# Substitutions in a nanobody designed against a bacterial ATPase

The target, a bacterial ATPase or one domain of it: MYDKVNWPERYDPMTSAIYALNDIDVKAPPEVVWKLLVDAENWSSYFPPEDQVKILGGELELALGTQYSRVTVGFPMSLRVTEHKPFNRLSWETFVDGDETGSSAYHGWVITPTDDGCHVLSEETQQGPFFLEELGRKNPGALYRYHQDWVERLARAAEAEAAPRPA

The starting nanobody, numbered sequentially along the chain: QVQLQESGGGLVQAGGSLRLSCAASGRTFGIVAFAWFRQTPGKEREFVAAILLDSGSTLYADSVKGRLTISRGNAKNTVSLQMNVLKPDDTAVYYCAALDIEDDYYDLYWGQGTQVTVSS

Co-folded model of the target and the binder:
């Protein structure tokens, strides 16, 4: 059993109405996967649905406390990095721009070394009317399917970066 | 498959108004939201407004709040963008988007766009 996200109490999966856990084994070092994750403005090069990512405050990659924005499936989001342990853990809190219901989400990544590379785990909880009443109640598996595509594309990109180049 | 067609674009003087429409056709029963985006040459698409079809809840970019209004259209599977007090900075190609969720799978569909030009 691999390590899980370090959940703030508010976002505990046991008390959240929407929860997705996705994972994949990656034949690339943890450092390669990490670099792809923290280079958020280039996510669309391998995962187009995460669009228009912009790191605020002049940083080149995600770091602890970094605020960033993105457009996810047509909705503008504001995010703040809450955990940042290089090559191991990256987490952020998400808010929907313009939403007045108080809805929010928490998304974390855990990277664990293996004999052949690493294991990547992605977990997210969502709460509040925007996520639950508008999207999740009628489509309870949609977050899981979205994140499975993300982890698979991340894995393929990392393996391509780590592959030996022909001479 | 969902197909989107925008209409209502054109040339208008600053301070004027336009009403854009978007009609969805094809497999439309999974559509949960419509959105409008806009794009000027050399820039990324910019979010303008969205409407969630079940509740009627709306979201707006700060730059358009109070001037642009998204609403359901009169015909089924249509959405409108009422654009008031237009500024030259509103000049762009306006794209309709529809978020379809069926069998727990997100699909975001786009129209071809309609040009809005605001002259000073």
């Amino acid at each position: 059993m691999y390590d899980k996200v370090n959940w703030p109490e508010r976002y505990d999966p046991m008390t959240s109405a929407i929860y997705a856990l996705n994972d994949i084994d990656v034949k690339a070092p943890p450092e390669v996967v990490w670099k792809l994750l923290v280079d958020a403005e280039n996510w669309s090069s391998y995962f187009p649905p995460e669009d228009q990512v912009k790191i605020l405050g002049g940083e080149l990659e995600l770091a602890l406390g970094t605020q960033y924005s993105r457009v996810t499936v047509g909705f503008p989001m504001s995010l703040r990095v809450t955990e940042h342990k290089p090559f191991n853990r990256l987490s952020w809190e998400t808010f929907v721009d313009g939403d007045e219901t108080g809805s929010s989400a928490y998304h974390g990544w855990v990277i664990t070394p293996t004999d052949d590379g690493c294991h990547v785990l992605s977990e997210e909880t969502q709460q509040g009317p925007f996520f639950l009443e508008e999207l999740g109640r009628k489509n309870p598996g949609a977050l899981y399917r979205y994140h499975q595509d993300w982890v698979e594309r991340l894995a393929r990109a990392a393996e391509a970066e780590a592959a030996p180049r022909p001479a | 498959q969902v197909q989107l067609q925008e209409s209502g674009g054109g040339l208008v003087q600053a301070g004027g108004s336009l009403r854009l429409s978007c009609a969805a056709s094809g497999r439309t029963f999974g559509i949960v939201a419509f959105a409008w985006f806009r794009q000027t040459p050399g820039k990324e698409r910019e979010f303008v407004a969205a409407i969630l079809l079940d509740s009627g809840s709306t979201l707006y970019a700060d730059s358009v709040k109070g001037r642009l209004t998204i609403s359901r259209g009169n015909a089924k599977n249509t959405v409108s963008l009422q654009m008031n007090v237009l500024k030259p900075d509103d000049t762009a190609v306006y794209y309709c988007a529809a978020l379809d969720i069926e069998d727990d799978y997100y699909d975001l569909y786009w129209g071809q766009g309609t040009q809005v030009t605001v002259s000073s």

All structures here are predicted, and each effect on binding is a judgement computed from the modelled interface, not a measurement.

## The CDR2 and CDR3 contacts

The first candidate changes leucine 52 to phenylalanine in CDR2 and aspartate 104 to arginine in CDR3, and is predicted to bind more weakly than the starting design, the initial reference. Phe52 keeps leucine's contacts with the target's Phe75, Phe130 and Glu134. Asp104, however, lies against target Asn139, Gly141 and Ala142 and hydrogen-bonds to the Gly141 backbone, whereas Arg104 makes only a backbone hydrogen bond to Arg145. This loss may outweigh new contacts near Glu134 and Lys138.

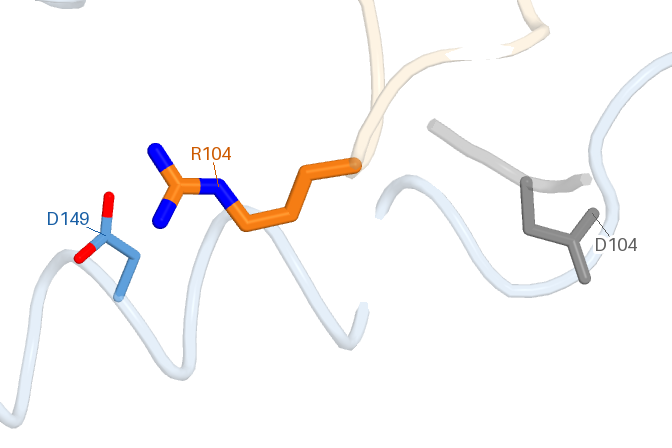
Aspartate 104 to arginine near target Asp149, with the old binder laid onto the new pose, the old side chain gray, the new one orange and target residues blue. Dashes in these pictures mark polar contacts in a single prediction; the description keeps to bonds found in a majority of the models.

Changing aspartate 103 to isoleucine and leucine 108 to tyrosine, both in CDR3, is predicted to impair binding severely. Asp103 only grazes the target's Arg145, while Leu108 rests on Val73 and Gly74. Tyrosine may be too bulky there, but the candidate has no reliable placement from which to judge.

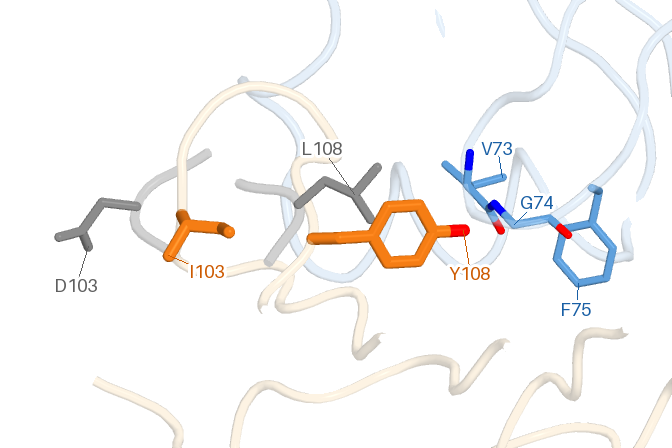
Leucine 108 to tyrosine and aspartate 103 to isoleucine, with target Val73, Gly74 and Phe75.

With valine 32 to isoleucine in CDR1, leucine 52 to isoleucine and aspartate 103 to isoleucine, the modelled interface deteriorates sharply. No dependable binding mode emerges. Of the original residues, Leu52 is the most engaged, as Val32 merely brushes the target's Leu135. Ile103 also occurs in the previous candidate, which raises suspicion without isolating it.

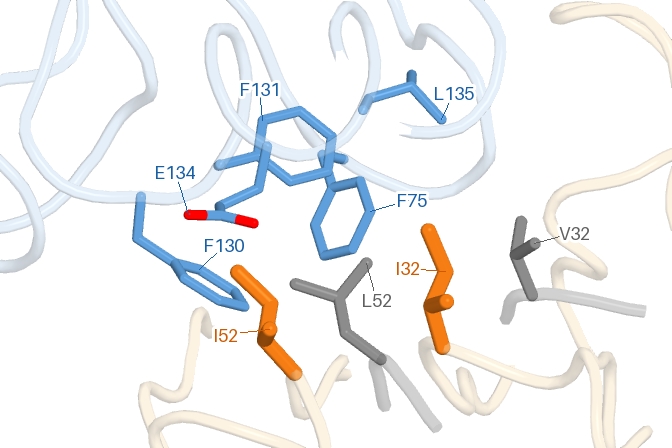
Leucine 52 and valine 32 to isoleucine, with target Phe75, Phe130, Glu134 and Leu135.

The next candidate combines leucine 52 to isoleucine with leucine 99 to tryptophan and aspartate 104 to isoleucine in CDR3, and is predicted to weaken binding. The nanobody shifts. Trp99 keeps the target's Val73 and Phe75 and adds a hydrogen bond to the Val73 backbone, but Ile52 leaves Phe75 and Phe130 for Phe131 and Leu135. Ile104 also moves to Leu135, giving up the Gly141 bond, and framework Arg45 loses its backbone bond to target Gln52.

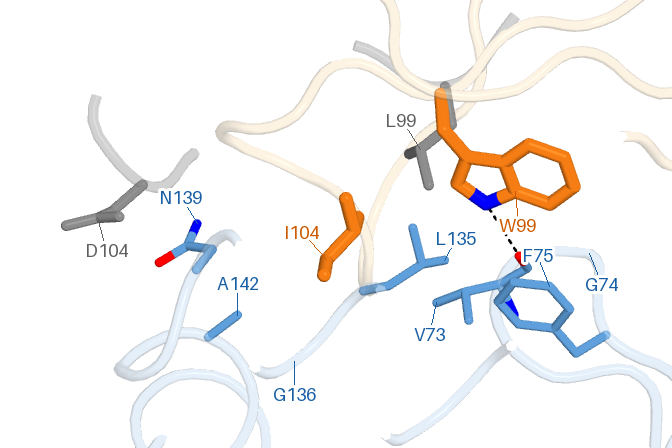
Aspartate 104 to isoleucine and leucine 99 to tryptophan near target Val73, Phe75, Leu135 and Asn139, with the old binder laid onto the new pose.

## The hydrophobic patches at Phe75 and Val73

Leucine 52 to arginine, serine 55 to tyrosine and tyrosine 106 to proline are together predicted to weaken binding greatly. The model cannot place this binder with confidence. In the reference, Ser55 of CDR2 hydrogen-bonds to the target's Glu134, and Tyr106 of CDR3 covers Val73, Ala142 and Tyr146. Proline removes that ring, while arginine brings charge to a largely nonpolar site.

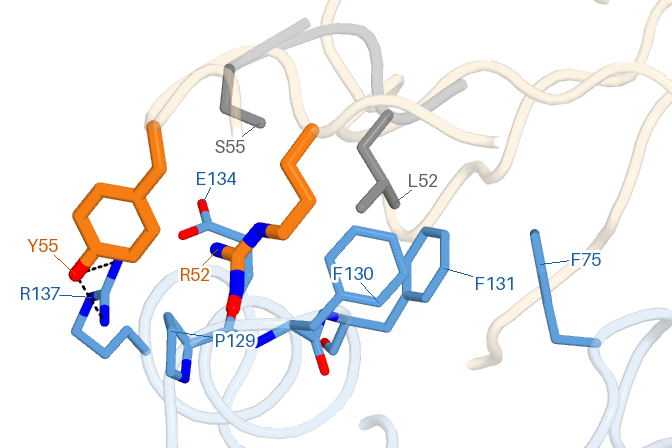
Leucine 52 to arginine and serine 55 to tyrosine, with target Phe75, Phe130, Glu134 and Arg137.

When leucine 52 to arginine accompanies aspartate 54 to glutamine and tyrosine 106 to alanine, the modelled interface again deteriorates severely. The placement remains uncertain. Neutral glutamine cannot reproduce the salt bridge from CDR2's Asp54 to the target's Lys138, and alanine is too small to span the surface under Tyr106.

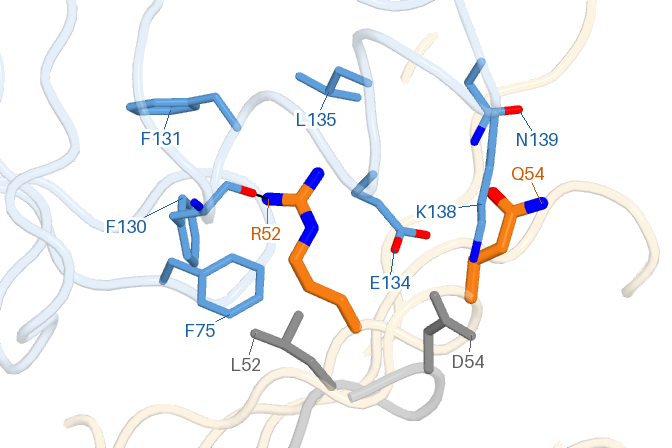
Leucine 52 to arginine and aspartate 54 to glutamine, with target Phe75, Phe130, Glu134 and Lys138.

A candidate confined to CDR3, with isoleucine 101 to valine, aspartate 104 to proline and tyrosine 106 to threonine, is predicted to impair binding heavily. It yields no trustworthy arrangement. Valine shortens the side chain that meets the target's Asn139, proline lacks a carboxylate and constrains the loop, and threonine offers little nonpolar surface. Any of these could contribute.

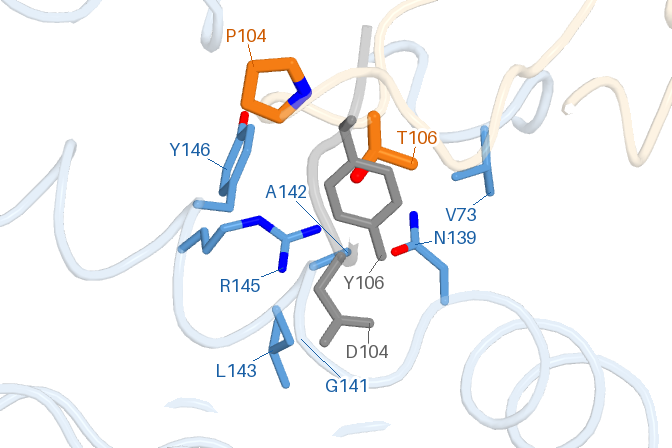
Tyrosine 106 to threonine and aspartate 104 to proline, with target Val73, Gly141, Ala142 and Tyr146.

Substituting leucine 52 to asparagine, aspartate 104 to glutamine and tyrosine 106 to methionine also leaves predicted binding far weaker. Again the model settles on no position. Asparagine is a polar partner for the target's phenylalanines, and methionine, though hydrophobic, has no flat ring. Every nonaromatic replacement of Tyr106 has fared badly, albeit always alongside other substitutions.

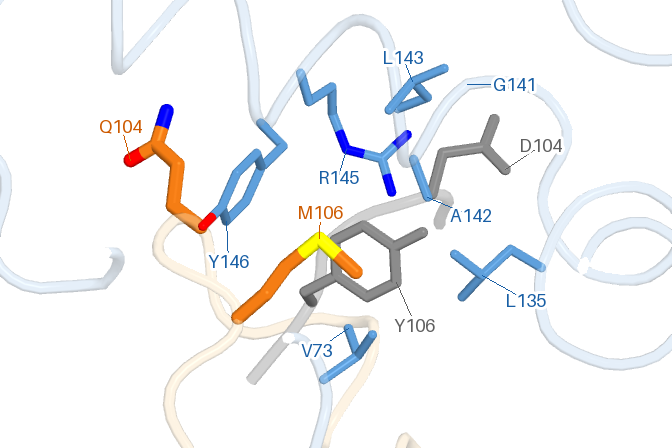
Tyrosine 106 to methionine and aspartate 104 to glutamine, with target Val73, Gly141, Ala142 and Tyr146.

Aspartate 103 to proline with leucine 108 to valine is predicted to impair binding. The shorter Val108 reaches the target's Val73 but not Gly74. Pro103 hardly engages the target, yet neighbouring Asp104 trades its packing on Asn139 and Ala142 for Arg145, suggesting an altered loop shape.

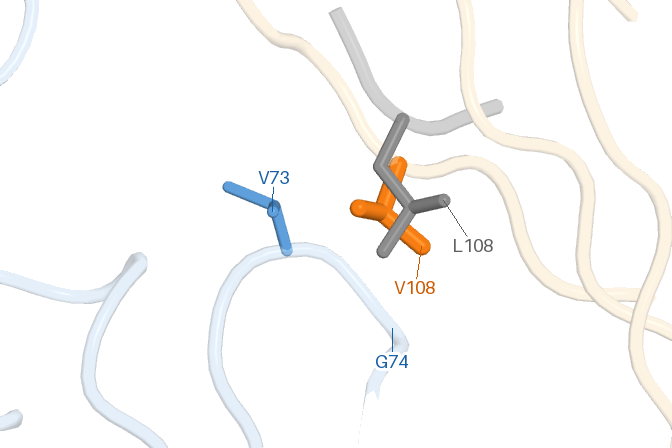
Leucine 108 to valine, with target Val73 and Gly74.

## CDR2 and the charged surface around Glu134

With isoleucine 31 to leucine in CDR1 and serine 57 to arginine in CDR2, the modelled interface improves, and this candidate becomes the reference. Position 31 has no lasting target contact in either form. Ser57 scarcely reaches the target's Glu134, whereas the long, positive Arg57 forms a salt bridge with it and lies against Thr101. The binder's Ile101 and Asp104 also gain backbone hydrogen bonds to Asn139. Arginine is the likelier contributor, though it is not tested alone.

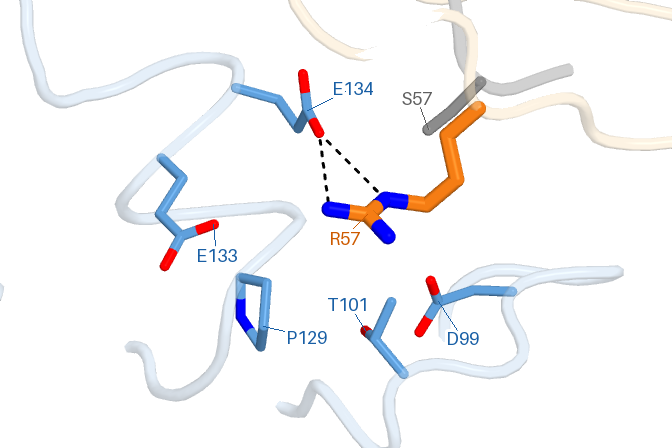
Serine 57 to arginine, with target Asp99, Thr101, Glu133 and Glu134.

Relative to this reference, leucine 59 to isoleucine in CDR2 and tyrosine 105 to leucine in CDR3 are predicted to weaken binding markedly. Ile59 retains the target's Phe75 and Gly98 and exchanges Asp99 for Phe130. Leu105 gives up tyrosine's packing on Arg145 and only skims Tyr146. Asp104 also loses Asn139, and Leu99 loses Val73, so CDR3 appears to loosen.

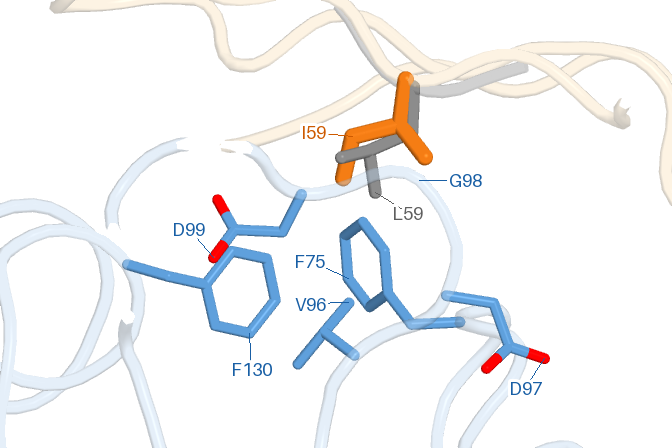
Leucine 59 to isoleucine, with target Phe75, Gly98, Asp99 and Phe130.

Alanine 33 to serine and phenylalanine 34 to methionine in CDR1, together with aspartate 54 to glutamate, are predicted to strengthen binding, and all three are carried forward. The contacts do not explain the gain. Ser33 meets the target's Phe75 as alanine does, and position 34 makes no consistent contact. Glu54 pairs only with Arg137, where the reference's aspartate reaches both Arg137 and Lys138, and Leu52 loses Phe130.

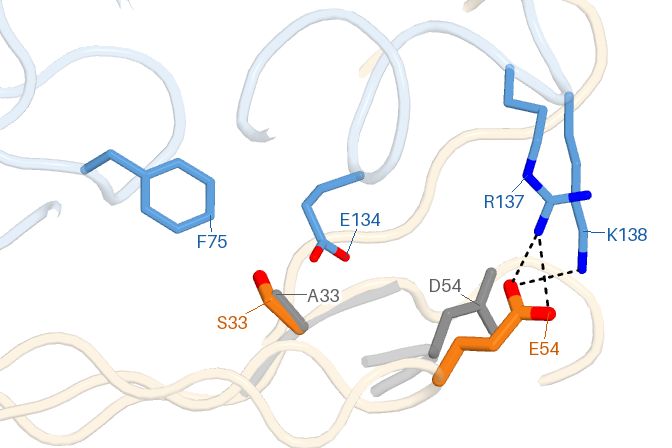
Aspartate 54 to glutamate and alanine 33 to serine, with target Phe75, Glu134, Arg137 and Lys138.

The modelled interface deteriorates greatly with leucine 52 to glutamate and tyrosine 105 to phenylalanine. Phe105 still lies against the target's Arg145, but Glu52 loses Phe75 and sits beside Glu134, another acid. Ser55 loses its hydrogen bond to Glu134, Ser33 leaves Phe75, and Arg57 leaves Thr101. The clustering of these losses points to the charge at position 52.

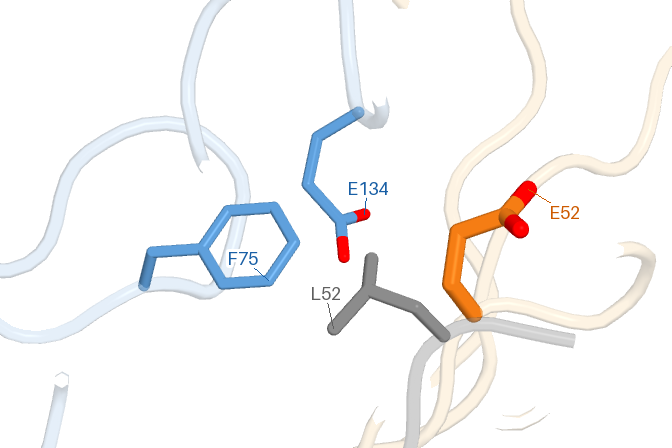
Leucine 52 to glutamate, with target Phe75 and Glu134.

## Position 52 and the CDR3 contacts near Arg145

Leucine 52 to histidine with aspartate 104 to serine is predicted to impair binding severely. No convincing complex is obtained. Histidine is more polar than the leucine that meets the target's Phe75, and serine may be too short to reproduce the fit of Asp104 along Asn139, Gly141 and Ala142.

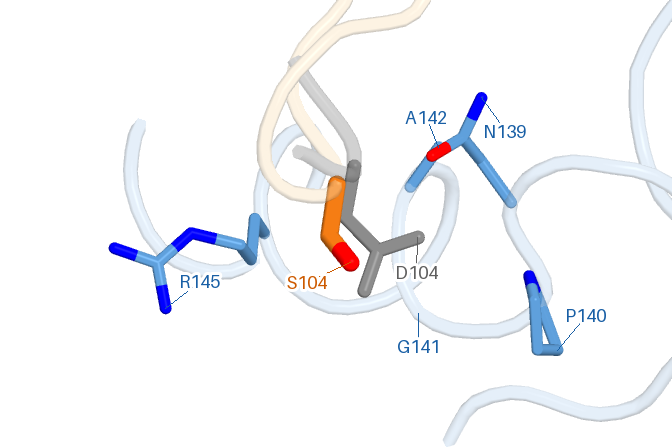
Aspartate 104 to serine, with target Asn139, Gly141, Ala142 and Arg145.

Tyrosine 105 to arginine with tyrosine 106 to phenylalanine leaves predicted binding essentially unchanged, and the reference stands. Phe106 keeps the target's Val73, Ala142 and Tyr146, suggesting that the ring matters more than the hydroxyl. Arg105 still rests on Arg145 despite their like charges, while Asp104 loses its packing on Asn139.

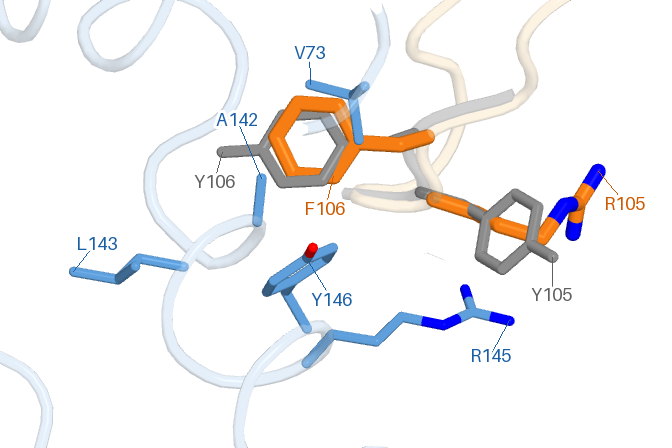
Tyrosine 106 to phenylalanine and tyrosine 105 to arginine, with target Val73, Ala142, Arg145 and Tyr146.

Valine 32 to asparagine with leucine 52 to phenylalanine is predicted to strengthen binding, and both substitutions are kept. Where valine only brushes the target, Asn32 hydrogen-bonds to the Glu134 backbone. Phe52 holds Phe75 and Glu134 and extends to Phe130 and Leu135, as suits a larger hydrophobic ring. The binder's Ala50 now meets Phe75, which Ser33 and Leu59 leave. Phe52 also occurs in the first candidate, so its value may depend on its companions, perhaps on retaining Asp104.

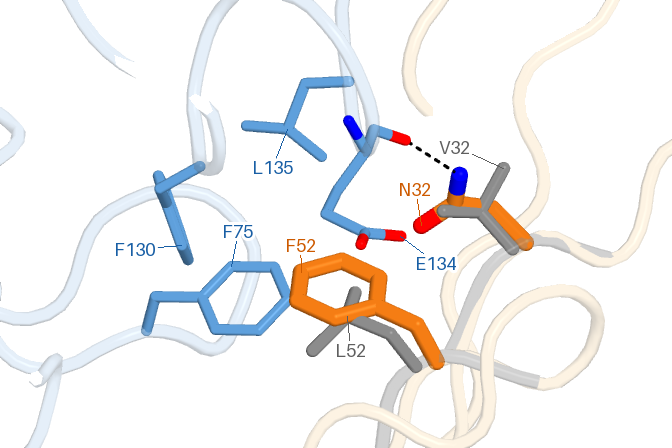
Leucine 52 to phenylalanine and valine 32 to asparagine, with target Phe75, Phe130, Glu134 and Leu135.

## What the target asks of a binder

This last candidate is the best overall, with a confidently modelled interface and much stronger predicted binding than the start. It carries Leu31, Asn32, Ser33, Met34, Phe52, Glu54 and Arg57.

Its sequence is: QVQLQESGGGLVQAGGSLRLSCAASGRTFGLNSMAWFRQTPGKEREFVAAIFLESGRTLYADSVKGRLTISRGNAKNTVSLQMNVLKPDDTAVYYCAALDIEDDYYDLYWGQGTQVTVSS

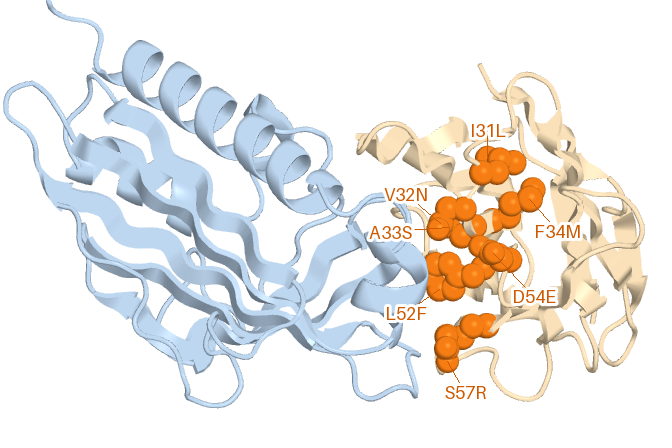
The final complex, with the target pale blue, the binder pale orange and side chains that differ from the start as orange spheres.

Because substitutions always come in groups, preferences at single positions are inferences. The predictions favor phenylalanine or leucine at binder position 52, against the target's Phe75 and Phe130. Around it they favor complementary polar groups: Asn32 and Ser55 hydrogen-bonding to Glu134, Arg57 pairing with Glu133 and Glu134, and an acid at 54 facing Arg137 and Lys138.

In CDR3, they favor keeping Asp104 against target Asn139, Gly141 and Ala142, a ring at 106 over Val73, Ala142 and Tyr146, and leucines at 99 and 108 on Val73. Position 105 tolerates tyrosine or arginine against Arg145. The unchanged framework residues Phe37 and Phe47 add packing on target Val71, Gly74 and Pro76.

The predictions argue against charged or polar residues, or isoleucine, at 52, against replacing Asp103 or Asp104, and against removing the aromatic ring at 106.